The starting design is a 123-residue nanobody that has no well-defined position on its target, an arachnid acylphosphatase. Every structure and every effect on binding described here is computed rather than measured.

The target sequence is: MYTSTAISSASTYHVSSISSSSPINRVLVQIDFEVFGDFSGVYFTKYAKEMSEKLGLKGWVMLSRRGTVIGQIQGEKEKIDEMALWLRLQGSPGSRIEHANFTNWQIIDSITYRNFSIRF

The starting nanobody is: EVQLVESGGGLVKPGGSLRLSCAASGFTISSHYMAWFRQAPGKEREFVSAISKSGFRFYADSVKGRFTISRDNAKNSLYLQMNSLRAEDTAVYYCARLGSIRFSFSVSDVDYWGQGTLVTVSS

This is the structural model for those sequences.
Amino acid sequence: MYTSTAISSASTYHVSSISSSSPINRVLVQIDFEVFGDFSGVYFTKYAKEMSEKLGLKGWVMLSRRGTVIGQIQGEKEKIDEMALWLRLQGSPGSRIEHANFTNWQIIDSITYRNFSIRF
Amino acid sequence: EVQLVESGGGLVKPGGSLRLSCAASGFTISSHYMAWFRQAPGKEREFVSAISKSGFRFYADSVKGRFTISRDNAKNSLYLQMNSLRAEDTAVYYCARLGSIRFSFSVSDVDYWGQGTLVTVSS
Repeated sequence: MYTSTAISSASTYHVSSISSSSPINRVLVQIDFEVFGDFSGVYFTKYAKEMSEKLGLKGWVMLSRRGTVIGQIQGEKEKIDEMALWLRLQGSPGSRIEHANFTNWQIIDSITYRNFSIRF
Repeated sequence: EVQLVESGGGLVKPGGSLRLSCAASGFTISSHYMAWFRQAPGKEREFVSAISKSGFRFYADSVKGRFTISRDNAKNSLYLQMNSLRAEDTAVYYCARLGSIRFSFSVSDVDYWGQGTLVTVSS
């Protein structure tokens, strides 16, 4: 929840000098993923894009040469955690997920992708 | 005070169906991940299904395609529709509210448990 001030115990301070263009208390995260399993004919990248967009996430997803689903997602930590669970445990209808690796977790200052894209 | 009260358990033949319900009080069900876990005789409690704050549904591999989790925010209730039941589905089923979640669902993520409801699948 957004706090009413980024301010000392006396909440009468002028707000404009502390407020930024972004909420101070939001945590933005970037994470890489690779999902192992059987993704033949299940439109995994399309569903991943749709789910990411629902969650307000930016980044990209693709099918790798070795048949895994790889990508990078950026957004609010809570929404990143929801997407990671979807990638690990659910996936698209009919997909068979064996394992998912999540790497390079980091707090970021700003989102650097304009949208969520499928790469080829 | 947070309470979770399950109902709907019973005896059913293989291939049959049951619908479990969990009435929640003391909090708004859509503000948390909610889950079903089960514990078969002599086994550890295991994840069955969860629904996220945003409504995304998750299933253990052993129940995918047969079980459906849902919630009714107006009734503050969680449901598990169980179809094509098998003998190995016999267990006490628990409604659970989850706290912080990282990359999996485990019993250590549960901050409140219901009392459980028994499901027996037998000829």

Residues are numbered sequentially along each chain, not by an antibody scheme. All edits are to the nanobody, and each trial is built on and compared with the best design so far, called the reference.

Trial 1 makes Ile101Leu in CDR3, the third antigen-binding loop, where the isoleucine has no assignable contacts. Computed binding goes down. The variant cannot be placed reliably either, so the contacts offer no explanation.

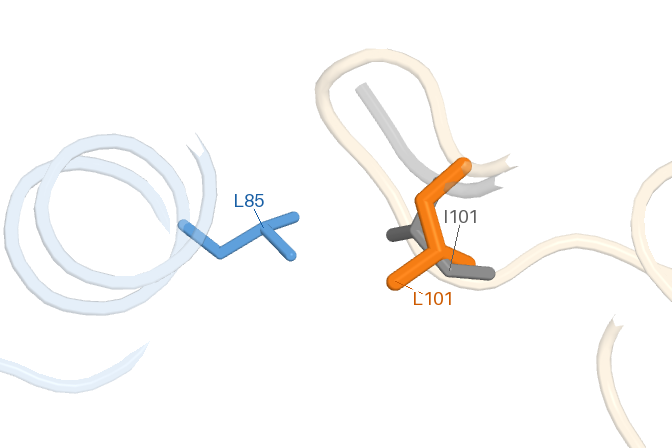
Ile101Leu near target Leu85, with the old binder overlaid on the new pose; in close-ups the old side chain is gray, the new one orange and target residues blue. In every panel, a dashed line is a polar contact in that particular model; the text goes by what most predictions agree on, which may be fewer bonds.

Trial 2, Ser104Leu, replaces a small polar CDR3 residue, also without known partners, with a hydrophobic one. The predicted effect is negative. The pose remains uncertain, and the starting design stays the reference.

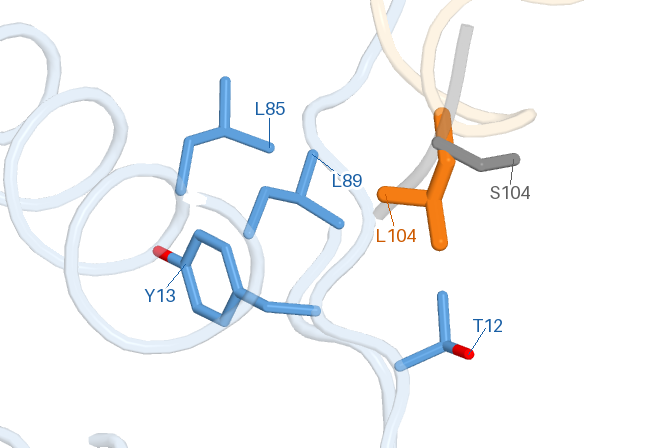
Ser104Leu with target Thr12, Tyr13, Leu85 and Leu89, the old binder overlaid on the new pose.

Trial 3 moves to CDR2 with Phe56Val, removing an aromatic ring whose contacts are likewise undefined. The modelled interaction gets much stronger, and this variant becomes the reference. The nanobody now has a definite pose, with Val56 against the target's helical residues Met51 and Trp86. A compact hydrophobic side chain probably fits a space too tight for phenylalanine.

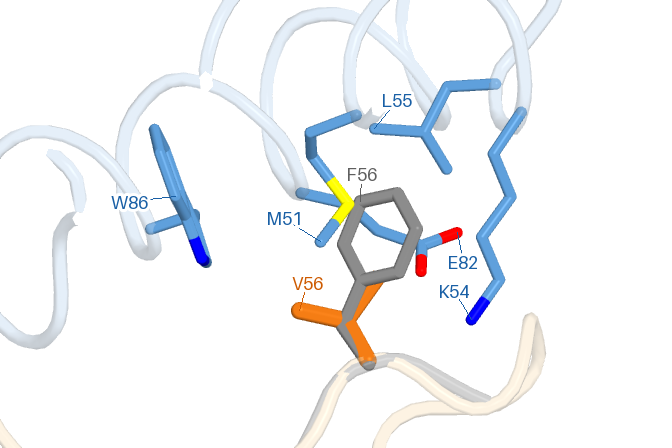
Phe56Val with target Met51, Lys54, Leu55, Glu82 and Trp86, the old binder overlaid on the new pose.

Trial 4 applies Ile101Leu to this reference, in which Ile101 shares a backbone-to-backbone hydrogen bond with target Ile18 and rests on target Leu85. Computed binding goes down sharply. Leucine only grazes target Val15 and Leu85, and the nanobody shifts. Its Phe103 gains contact with target Arg88, but its Ser54 and Gly55 lose their backbone hydrogen bonds to target Glu82 and Lys54, respectively. Moving one side-chain branch thus appears to disturb a neighbouring loop.

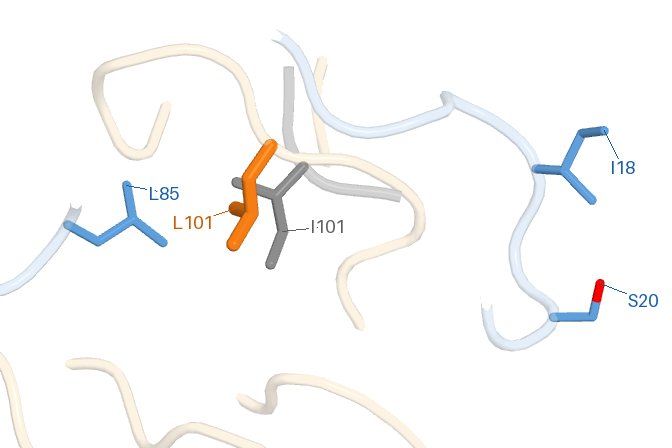
Ile101Leu beside target Ile18, Ser20 and Leu85.

In trial 5, Leu98Asn changes a CDR3 residue whose backbone hydrogen-bonds to target Ser20. The modelled interaction gets weaker. Asn98 makes no consistent contact, and as the pose shifts, nanobody Phe103 meets target Arg88 while nanobody Gly55 loses its bond to target Lys54. The leucine side chain may help hold its own backbone in position.

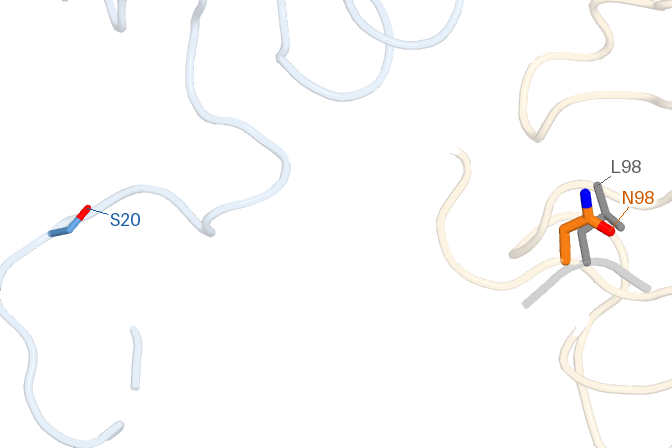
Leu98Asn next to target Ser20.

Trial 6 makes Tyr33Asn in CDR1, where the tyrosine lies against target Ile18, Ser20 and Leu85 and bonds to Ser20 through its backbone. The predicted effect is strongly negative. The nanobody no longer has a reliable pose, plausibly because asparagine is too short and polar to replace a ring that spans a target loop and helix.

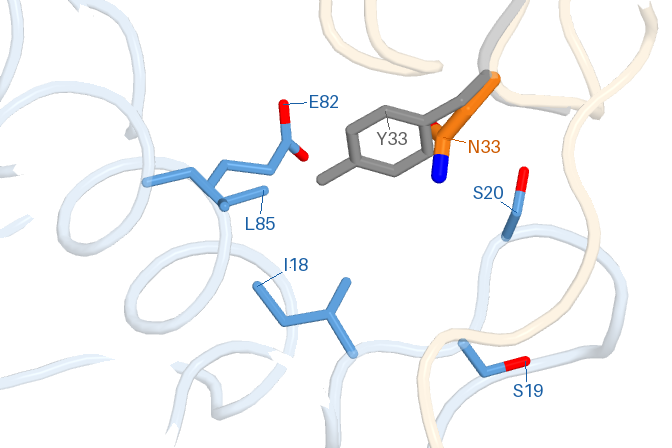
Tyr33Asn laid onto the earlier pose, with target Ile18, Ser19, Ser20, Glu82 and Leu85.

Trial 7, Tyr33Val + Arg57Asn, changes the same tyrosine along with a CDR2 arginine that only brushes target Gln90. Computed binding goes far down, and the placement becomes uncertain. Loss of the ring is the likelier cause given trial 6, although the two edits are not separated.

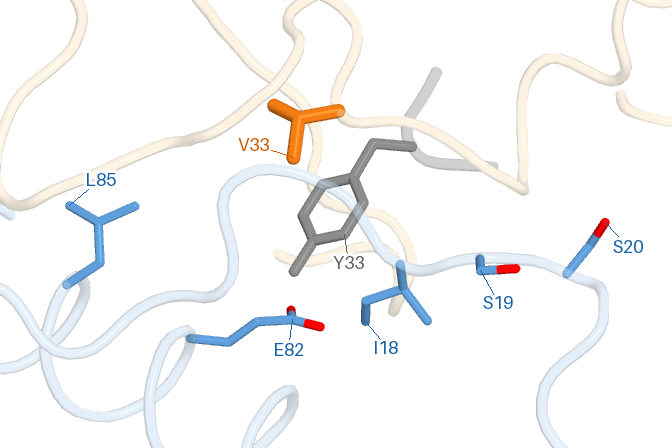
Tyr33Val among target Ile18, Ser19, Ser20, Glu82 and Leu85.

Trial 8 is His32Tyr + Phe103Tyr. His32 in CDR1 touches target Ser21, while Phe103 in CDR3 lies against target His14 and makes a backbone hydrogen bond to target Arg88. Computed binding goes up, and both edits are carried forward. Tyr32 covers target Ser20 as well as Ser21, whereas Tyr103 only skims target Ser16, Arg88 and Leu89. Broader coverage of the serine-rich loop may explain the gain, but neither edit can be credited alone.

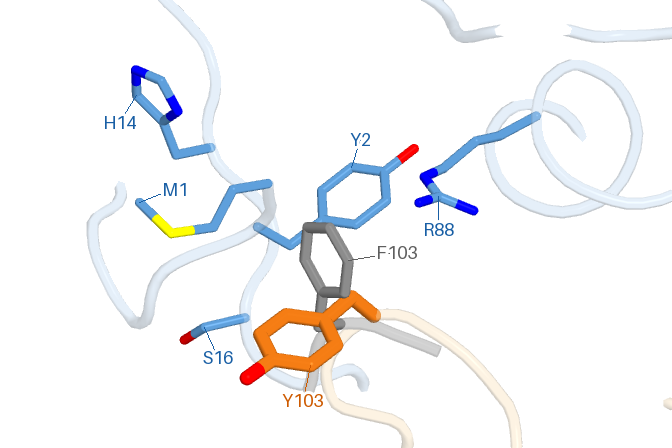
Phe103Tyr with target Met1, Tyr2, His14, Ser16 and Arg88.

Trial 9 tests Ile101Leu in the new background, where the isoleucine still bonds to target Ile18 and touches target Leu85. The modelled interaction gets much weaker. Leucine keeps the backbone bond but loses the Leu85 contact, and nanobody Ser52 no longer lies against target Glu82. Since the two residues are isomers, the penalty probably comes from shape rather than hydrophobicity.

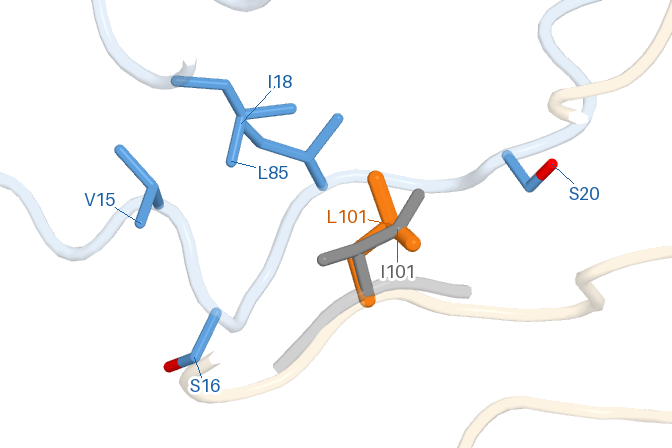
Ile101Leu with target Val15, Ser16, Ile18, Ser20 and Leu85.

Trial 10, Leu98Trp, puts a large aromatic side chain on the residue whose backbone bonds to target Ser20. The predicted effect is large and negative, and no dependable pose remains. Together with trial 5, this suggests that the loop is best supported by a medium-sized aliphatic residue here.

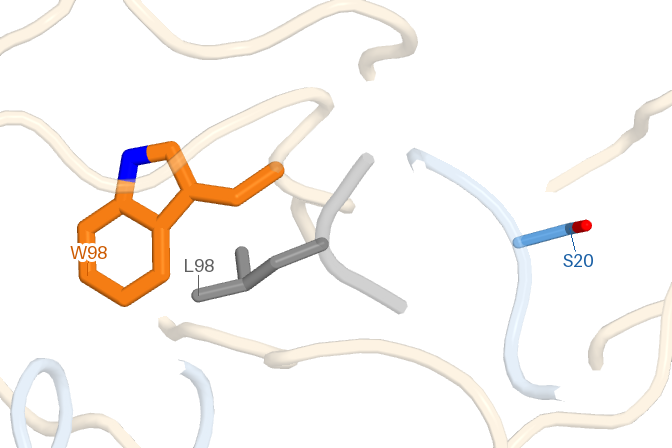
Leu98Trp beside target Ser20.

Trial 11 makes Ser54His in CDR2, where the serine hydrogen-bonds to target Glu82 through both backbone and side chain. The modelled interaction gets stronger, and the edit joins the reference. Histidine preserves both bonds and also lies against target Glu78, Lys79 and Glu82. Its ring seems to add contact with this charged stretch of helix while remaining a suitable partner for the carboxylate.

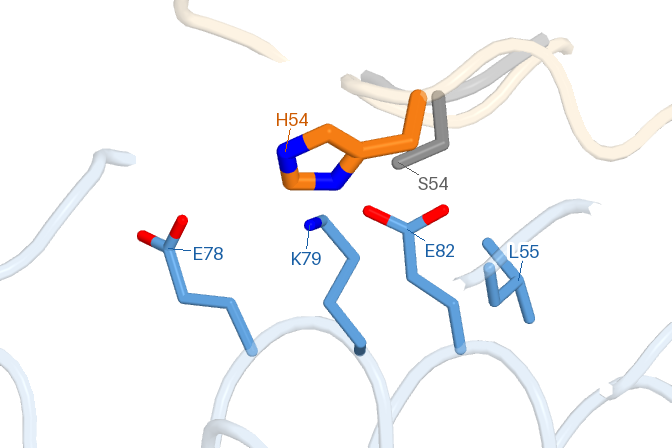
Ser54His with target Leu55, Glu78, Lys79 and Glu82.

Trial 12, Val56Leu + Phe58Trp, enlarges two CDR2 residues. Val56 sits against target Met51, Leu55 and Trp86, and Phe58 against target Leu85, Trp86 and Gln90. Computed binding goes down steeply. The variant has no settled pose, perhaps because the surface around target Trp86 has little spare room, though either edit could be responsible.

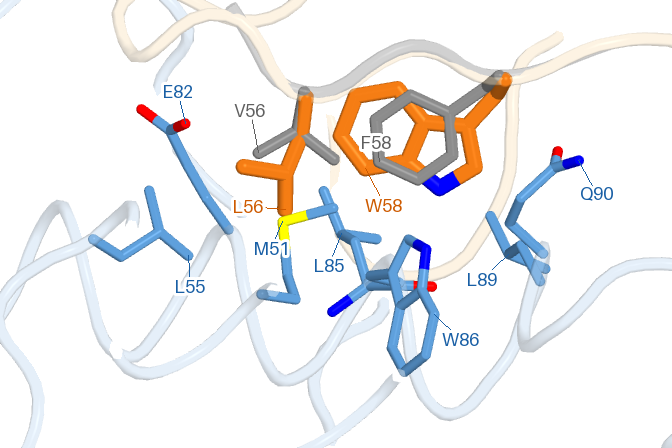
Val56Leu + Phe58Trp laid onto the earlier pose, with target Met51, Leu55, Glu82, Leu85, Trp86, Leu89 and Gln90.

In trial 13, Ile101Tyr replaces the isoleucine that bonds to target Ile18 and now touches target Ser20 and Leu85. Computed binding is about unchanged, and the reference is retained. Tyr101 has no persistent contact, and the pose shifts: nanobody Arg102 and Phe105 reach target Leu85, while nanobody Tyr32 loses target Ser21 and nanobody Tyr33 loses target Ser20. The gains may offset the losses, so isoleucine is not the only workable residue here.

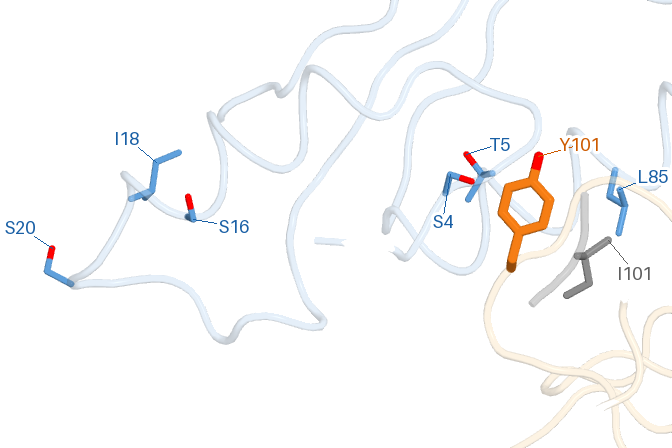
Ile101Tyr with target Ser4, Thr5, Ser16, Ile18, Ser20 and Leu85.

Trial 14, His54Trp + Arg57Gln, alters the histidine bonded to target Glu82 and the arginine at the fringe of target Gln90. The predicted effect is strongly negative. Trp54 touches target Leu55, Glu78, Lys79 and Glu82 but makes neither hydrogen bond, and Gln57 stays peripheral. Target Glu82 gains a bond from nanobody Tyr33 and trades contact with nanobody Ser52 for Val56, which leaves target Leu55. The missing bonds at position 54 are a plausible cause, although the second edit may contribute.

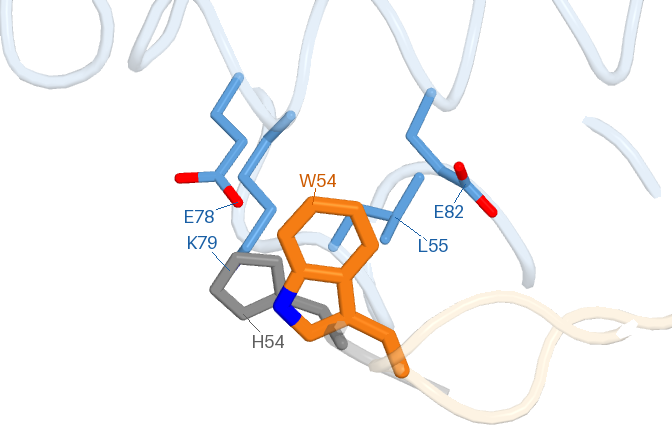
His54Trp with target Leu55, Glu78, Lys79 and Glu82.

Trial 15 combines Phe58Tyr + Gly99Arg. Phe58 rests on target Leu85, Trp86 and Gln90, and Gly99 in CDR3 pairs its backbone with that of target Ser20. The modelled interaction gets weaker. Tyr58 keeps the ring's contacts, adds target Leu89 and hydrogen-bonds to target Glu82, but Arg99 has no stable partner. Nanobody Tyr33 and Val56 also gain interactions with Glu82, while nanobody Ser52 and His54 lose some, the latter reaching target Leu55. Either the lost backbone pairing or this rearrangement could outweigh the additions.

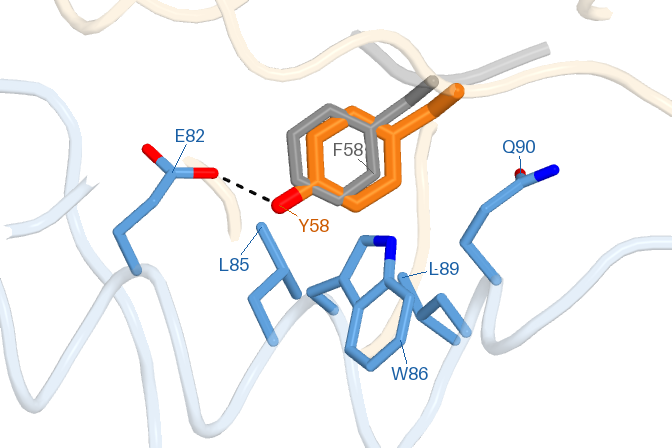
Phe58Tyr with target Glu82, Leu85, Trp86, Leu89 and Gln90.

Trial 16, His54Ser + Phe58Met, removes the histidine ring from target Glu78, Lys79 and Glu82 and the phenyl ring from target Leu85, Trp86 and Gln90. Computed binding goes far down, and the nanobody cannot be placed with confidence. The reference from trial 8 also has Ser54 and holds its pose, which points to Met58. A flexible chain probably substitutes poorly for a flat ring on this helix.

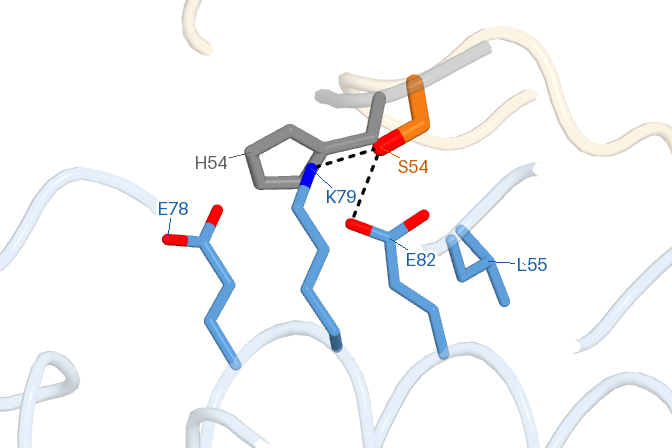
His54Ser with target Leu55, Glu78, Lys79 and Glu82.

Trial 17, Phe58Thr + Arg102Thr, changes the same phenylalanine and a CDR3 arginine in light contact with target Val15, Ser16 and Ser17. The modelled interaction gets much weaker, leaving no reliable pose. This fits a need for the ring at position 58, but does not exclude a role for Arg102.

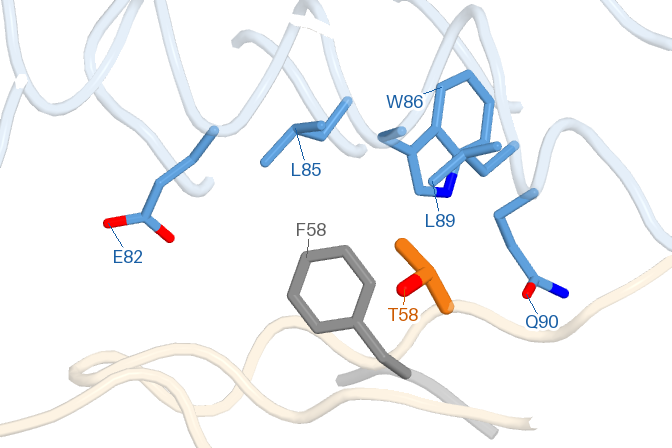
Phe58Thr with target Glu82, Leu85, Trp86, Leu89 and Gln90.

Trial 18 makes Val56Ser at the residue lying against target Met51, Leu55 and Trp86. The predicted effect is strongly negative, and the pose becomes undefined. Serine probably leaves this hydrophobic patch underfilled and offers it a hydroxyl with no good partner.

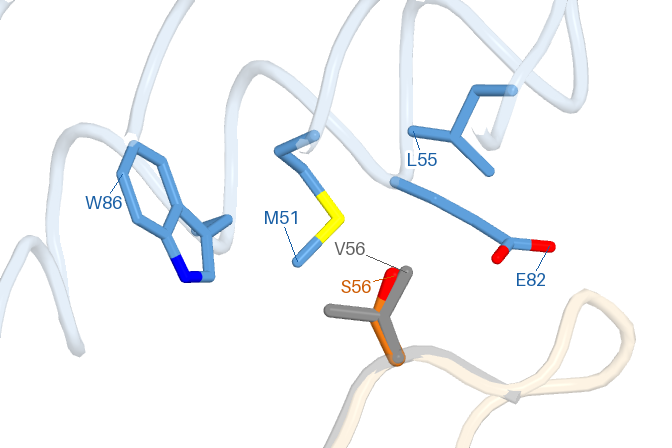
Val56Ser laid onto the earlier pose, with target Met51, Leu55, Glu82 and Trp86.

The best design in the series is the reference from trial 11, which carries His32Tyr + Ser54His + Phe56Val + Phe103Tyr. Its predicted binding is far stronger than that of the starting design, and its interface is modelled with confidence.

Its sequence is: EVQLVESGGGLVKPGGSLRLSCAASGFTISSYYMAWFRQAPGKEREFVSAISKHGVRFYADSVKGRFTISRDNAKNSLYLQMNSLRAEDTAVYYCARLGSIRYSFSVSDVDYWGQGTLVTVSS

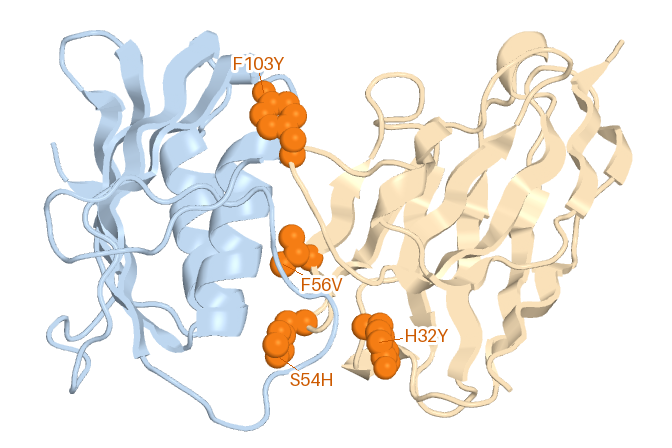
The whole final complex, with the target pale blue, the nanobody pale orange and the side chains that differ from the start as orange spheres.

The predictions favor a binder that holds the target's helices and its serine-rich loop together. On the helices, CDR2 does best with a small hydrophobic residue at 56, valine against target Met51, Leu55 and Trp86, and a phenyl ring at 58 over target Leu85, Trp86 and Gln90. Position 54 suits a side chain that both packs and hydrogen-bonds to target Glu82, as histidine does. In the final model, nanobody Ser52 also bonds to that glutamate and nanobody Lys53 forms a salt bridge with target Glu78, though neither is varied.

Along the target loop, the favored binder has Tyr33 spanning target Ser20 and Leu85, with Leu98, Gly99 and Ile101 presenting their backbones to target Ser20 and Ile18. Tyrosines at binder positions 32 and 103 are favored as a pair. The predictions argue against phenylalanine or serine at 56, small residues at 33, asparagine or tryptophan at 98, leucine at 101 and loss of the ring at 58. Less certainly, because they appear only in paired edits, they also disfavor tryptophan at 54 or 58, leucine at 56 and arginine at 99.